# Side-chain changes in a minibinder against an Acidovorax DUF1311 protein

The target was a DUF1311 domain-containing protein from an unclassified Acidovorax.

Target sequence: MSVVDSWRIWMAILLVLAGGGAVAATRCDKIERVDALNECLGDEFGMADKALNSAYAELRRKLTPERQEVLKKAETSWIALRDNDCDFEASAAAGGTAYQSLYLSCQIHTTKRRIRLLQDWRKRSL

Starting minibinder sequence: DDDDEFQSASSSPKYQKEAAQYRLRFLIRLYEELARLAEEFIEEFKAAGDNDPDSKNLLEFFEEVYEYYKEQVEIYKAKLAALE

Here is the predicted structure of the unmutated complex.
Amino acid sequence: MSVVDSWRIWMAILLVLAGGGAVAATRCDKIERVDALNECLGDEFGMADKALNSAYAELRRKLTPERQEVLKKAETSWIALRDNDCDFEASAAAGGTAYQSLYLSCQIHTTKRRIRLLQDWRKRSL
Amino acid sequence: DDDDEFQSASSSPKYQKEAAQYRLRFLIRLYEELARLAEEFIEEFKAAGDNDPDSKNLLEFFEEVYEYYKEQVEIYKAKLAALE
């Protein structure tokens, strides 16, 4: 009883702090007009895509040809997974105009996480 | 009415069809742009003289990514065409 109650209180506090203290996902977060927001998010994702490709290229230079092929398979599979996951998240908008901003925001966030992972792999001297 | 917005707007068959068309047109435009960016990188890379074996693996990656984006465009175009 008390352990479950404490866990729920912790989860609520953590969710509020994560939500309230999270760094803004993009520079676009304050834009209120939907068309301007979606244009900004499109530009942000384009930049994230270029950064992902750079991080991939830098990591592969440290790898043997065999491991380059393993990495290529991992990255092409991950791109498809990212897009399927982001469609699932954005589908909560039921096809309204919010679908686009949710889809792009998801792509930006997941791509930035992937960039950090690729950079960590590069630093670990794989 | 406490459900008025959901019932009057989102349940309409015409609204649902138009929302699906909007989503599909967005996805088509997005993947066309991503394919274009991948193609630009491929052409830039080829122009730089990519005889290096390591460069071939990188080029192959971008060619696979380009083909993936083109495939998404064709899938979404087919879905859009299937809507009346």

All structures and binding outcomes described here were predicted in silico, and none was measured.

Trial 1. A19G+L34D ranked far lower than the starting design, which remained the current lead. In the binder's second helix, A19 had grazed target A94 and G95, and L34 had rested against target F45. The variant could not be placed reliably on the target. A carboxylate beside that aromatic ring was plausibly costly, although glycine can also destabilize a helix.

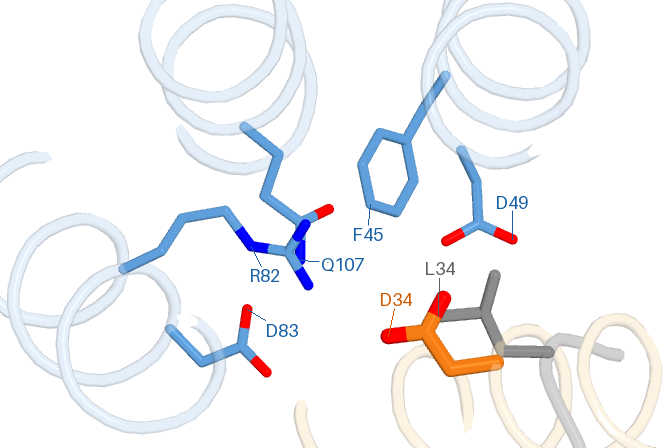
L34D overlaid on the earlier pose near target F45, D49, R82, D83 and Q107, with the old side chain gray, the new one orange and target residues blue. Here and below, any dashes link polar atoms that lie close in one sampled model; a bond that most other predictions lack is treated as absent in the text.

Trial 2. L58D+E71R was predicted to bind more tightly and became the current lead. In the binder's third helix, L58 had lain against target Y56 and A57, whereas D58 formed salt bridges with target R60 and R61. Binder L34, L37 and F41 also gained contacts. Position 71 made no stable target contact before or after, so charge pairing was the likelier explanation, though neither change was tested alone.

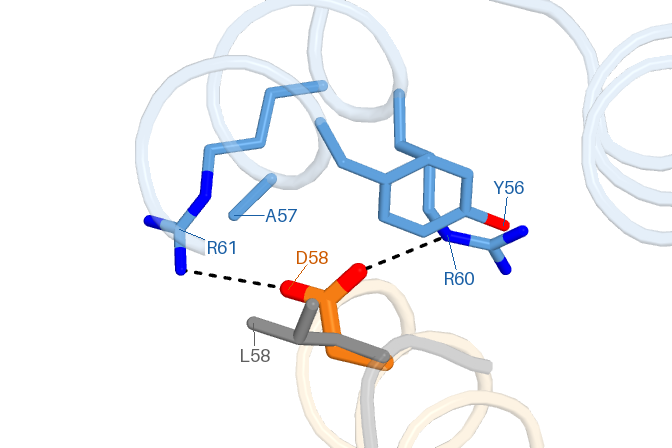
L58D with target Y56, A57, R60 and R61.

Trial 3. F61L underperformed the current lead in silico. The phenylalanine, in the third helix, had nestled among target Y56, K72, E75 and T76, while leucine reached only Y56 and A57. Binder Y31, L37 and F41 lost contacts too, suggesting that the ring helped seat the wider interface.

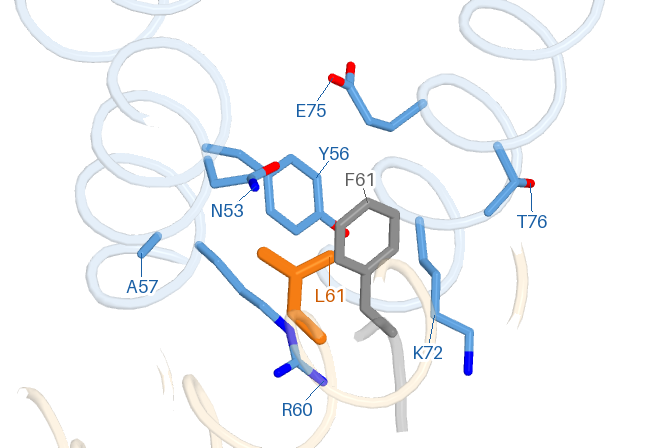
F61L with target Y56, A57, K72, E75 and T76.

Trial 4. D58W was strongly disfavored by the calculation. It removed the carboxylate that had paired with target R60 and R61, and no reliable binding mode emerged. The lost charge, the bulk of the indole or both may have been responsible.

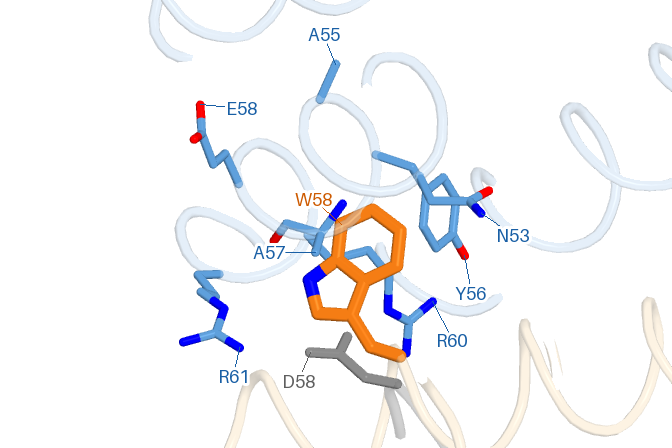
D58W overlaid on the earlier pose near target Y56, A57, R60 and R61.

Trial 5. F61L+F62V ranked lower. Binder L61 touched target R60 in place of the site between Y56 and T76, and V62 only brushed target N53, where F62 had packed. The binder shifted, and its E44 gained a salt bridge with target K50, apparently without making up for the lost packing.

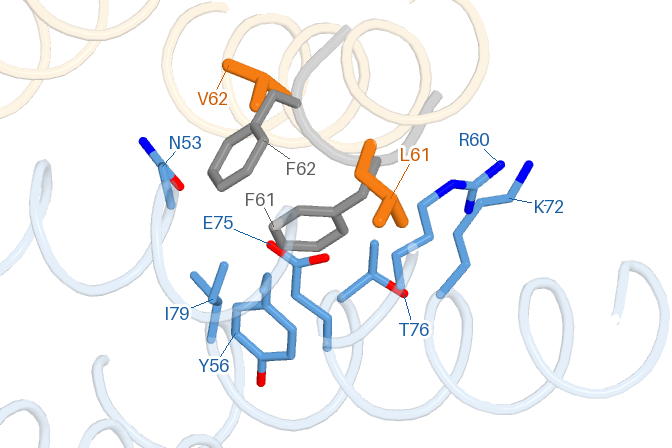
F61L+F62V with target N53, Y56, R60, K72 and T76.

Trial 6. L37N was predicted to be beneficial and was carried forward. The leucine, in the second helix, had pressed against the charged target residues D49 and K50. Asparagine kept the K50 contact and hydrogen-bonded to D49, so an amide seemed a better match for this polar surface.

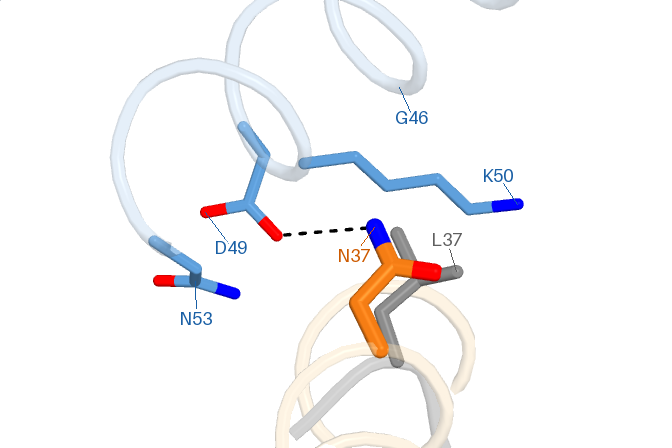
L37N with target G46, D49, K50 and N53.

Trial 7. With F41H, the binder was predicted to bind more weakly. F41, further along the second helix, had covered target N53 and S54, but histidine retained only N53. The smaller, more polar ring probably covered this surface less well.

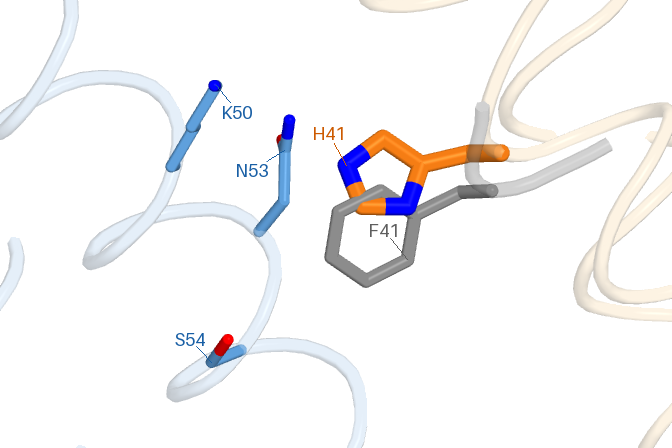
F41H with target K50, N53 and S54.

Trial 8. F61L+Y68H ranked far below the current lead. Binder L61 met target Y56, R60 and K72 but missed E75 and T76. In the same helix, Y68 had packed against target I79, A80 and D83 and hydrogen-bonded to D83, whereas histidine scarcely reached I79 and D83. The drop exceeded that of F61L alone in an earlier lead, suggesting an added cost from Y68H.

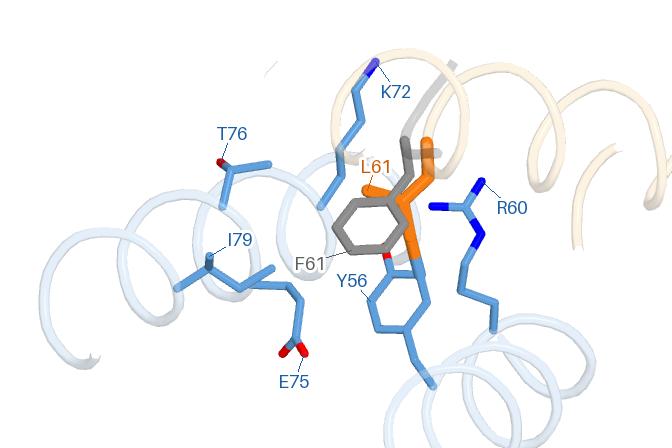
F61L with target Y56, R60, K72, E75, T76 and I79.

Trial 9. The calculation disfavored F26R+N37L. In the second helix, F26 had contacted target Y99, Q100, Y103 and L104. Arginine kept Q100 but turned toward the backbone of target N38 and a salt bridge with E39. Binder L37 gave up the hydrogen bond to target D49. That reversal of trial 6 could explain the decline by itself, leaving the effect of arginine unresolved.

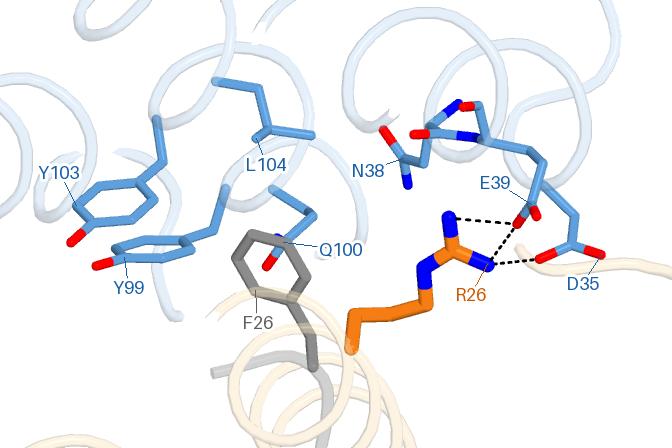
F26R with target N38, E39, Y99, Q100, Y103 and L104.

Trial 10. A19M+L27N outperformed the current lead in silico and replaced it. In the second helix, A19 had only skimmed target A94, while the longer methionine lay against the target loop at G96 and T97. Binder position 27 exchanged packing against target Y99 and Y103 for a hydrogen bond to Q100, and binder F26 left those tyrosines for target N38 and E39. Either change could have produced the gain.

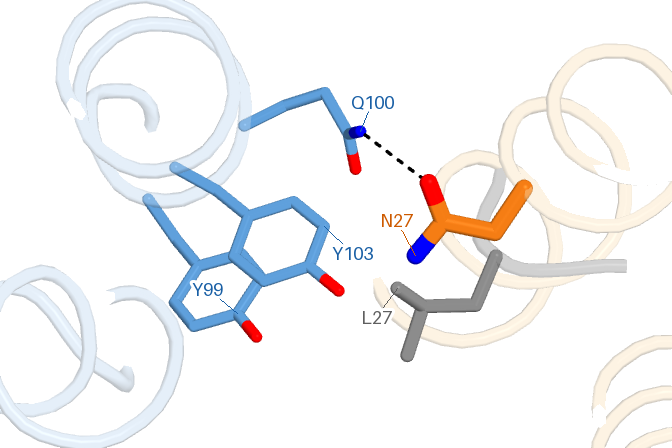
L27N with target Y99, Q100 and Y103.

Trial 11. Y31F+F41E was predicted to be neutral and was not kept. Without its hydroxyl, position 31 in the second helix lost hydrogen bonds to target D83, Y103 and Q107. Binder E41 kept target N53 but lost S54, as histidine had in trial 7, yet no net penalty followed. The contacts did not explain this tolerance.

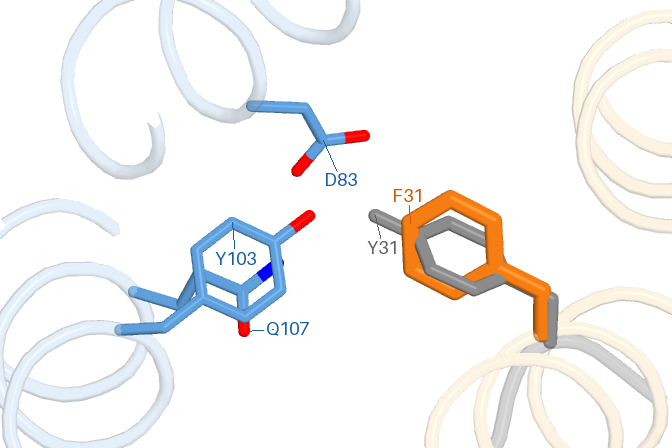
Y31F with target D83, Y103 and Q107.

Trial 12. E33R+F45W ranked about level with the current lead, which was retained. In the second helix, E33 had grazed target G42 and G46, whereas arginine packed against G46 and paired with target D43. Binder F45 had been marginally in touch with target A57 and R61, and tryptophan made no lasting contact. Both positions seemed peripheral, and exposed salt bridges often contribute little.

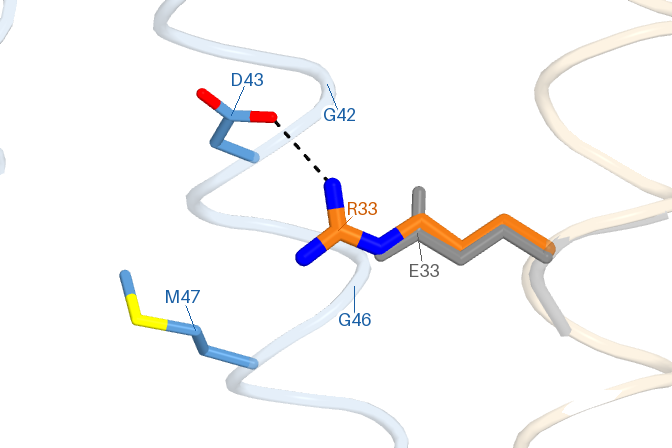
E33R with target G42, D43, G46 and M47.

Trial 13. L34K+F61Q was predicted to be highly deleterious. Binder L34 had contacted target F45 and D49. Lysine kept F45 and bonded to target D83 and Q107, but approached the like charge of R82. Binder Q61 hydrogen-bonded to target Y56 and touched R60 and K72, losing E75 and T76. Repulsion and the missing ring may both have outweighed the new polar bonds.

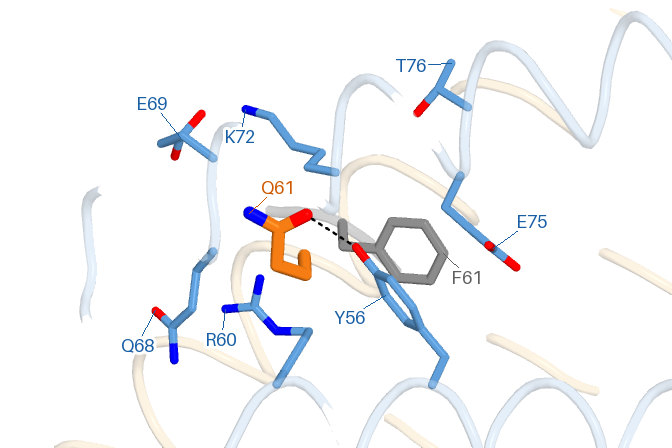
F61Q with target Y56, R60, K72, E75 and T76.

Trial 14. R23W+F61Y left the ranking essentially unchanged and was not adopted. In the second helix, tryptophan lost the hydrogen bond from R23 to the backbone of target G96, but kept target Y99 and added Q100. Binder Y61 preserved the packing against target Y56, K72, E75 and T76, consistent with a site that suits an aromatic ring.

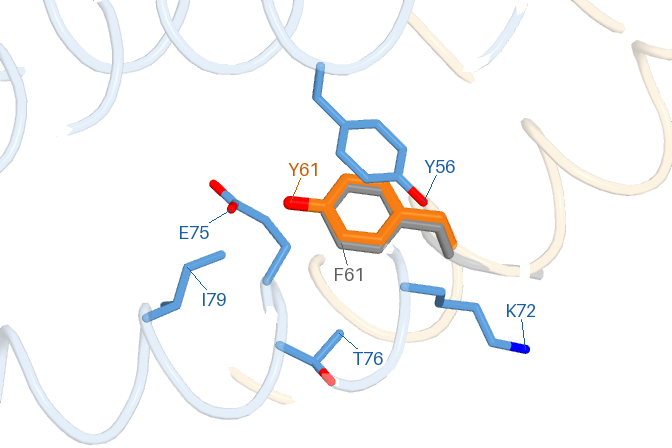
F61Y with target Y56, K72, E75, T76 and I79.

Trial 15. F26S+F61V underperformed in silico. Binder F26 had spanned target N38, E39, Q100 and L104, of which serine kept only Q100. Valine, like leucine and glutamine before it, failed to reach target E75 and T76, and binder R29 lost its salt bridge with target E39. Reduced packing at either position could have caused the decline.

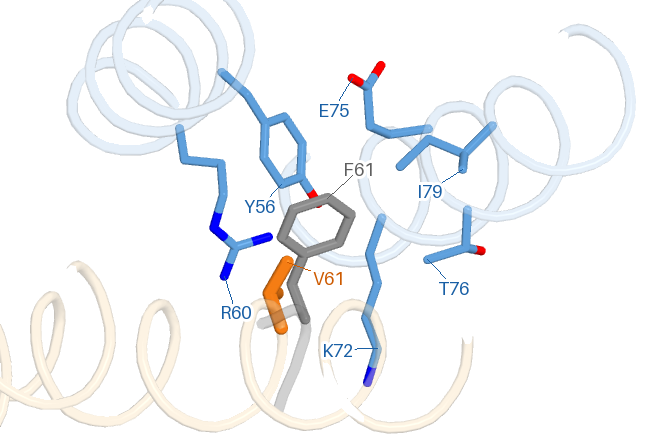
F61V with target Y56, R60, K72, E75 and T76.

Trial 16. The calculation was indifferent to R23A+N27Q, so the current lead stood. Binder A23 still touched target Y99 but could not bond to the G96 backbone, and Q27 exchanged the hydrogen bond to target Q100 for packing against Y103. Neither hydrogen bond appeared essential.

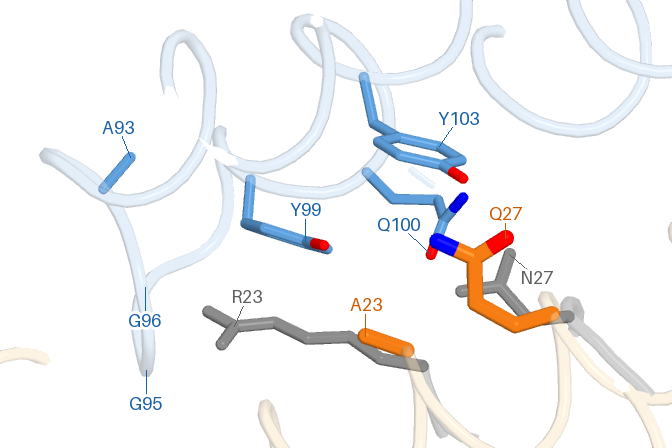
R23A+N27Q with target G96, Y99, Q100 and Y103.

Trial 17. Y31N+D54P ranked about the same as the current lead and was set aside. Binder N31 lost the tyrosine's bonds to target D83, Y103 and Q107. Early in the third helix, proline lost the faint contacts of D54 with target R60 and Q68, while binder N57 gained a hydrogen bond to the backbone of target P65. Together with trial 11, this suggested that the Y31 network added little, although compensation could not be excluded.

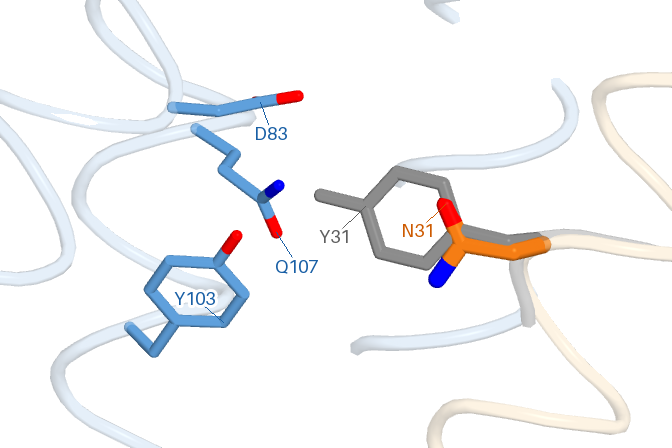
Y31N with target D83, Y103 and Q107.

The best design was that of trial 10, which carried A19M+L27N+L37N+L58D+E71R and ranked far higher than the start, with a confidently predicted interface.

Final sequence: DDDDEFQSASSSPKYQKEMAQYRLRFNIRLYEELARNAEEFIEEFKAAGDNDPDSKNDLEFFEEVYEYYKRQVEIYKAKLAALE

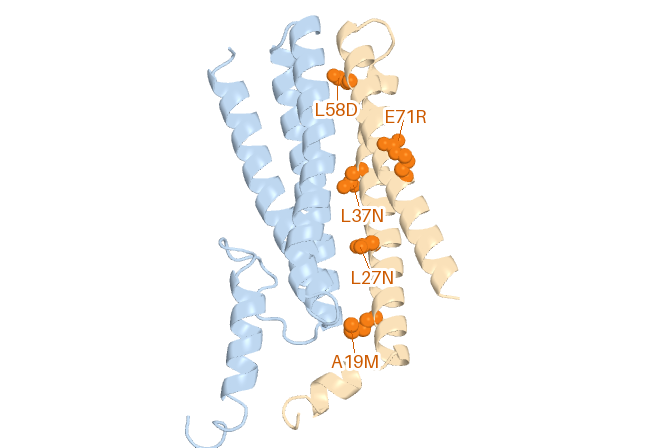
The final complex, with the target pale blue, the binder pale orange and side chains that differ from the start as orange spheres.

Overall, the predictions favored a binder that engaged this target through its second and third helices. The single changes supported F61 against target Y56, K72, E75 and T76, an acidic D58 beside target R60, a polar N37 bonded to target D49, and F41 over target N53 and S54. Paired changes gave less certain support for tyrosine as an alternative at binder position 61, Y68 against target I79 and D83, a hydrophobic L34 on target F45, a large side chain at binder position 26, and M19 with N27 near target G96, T97 and Q100.

The calculation disfavored every variant lacking an aromatic ring at binder position 61, as well as tryptophan at 58, histidine at 41 and both pairs that put a charge at 34. Binder positions 23, 31, 33, 45 and 54 tolerated the paired changes tried. Added polar bonds did not reliably improve predicted binding, particularly when aromatic packing was lost along with them.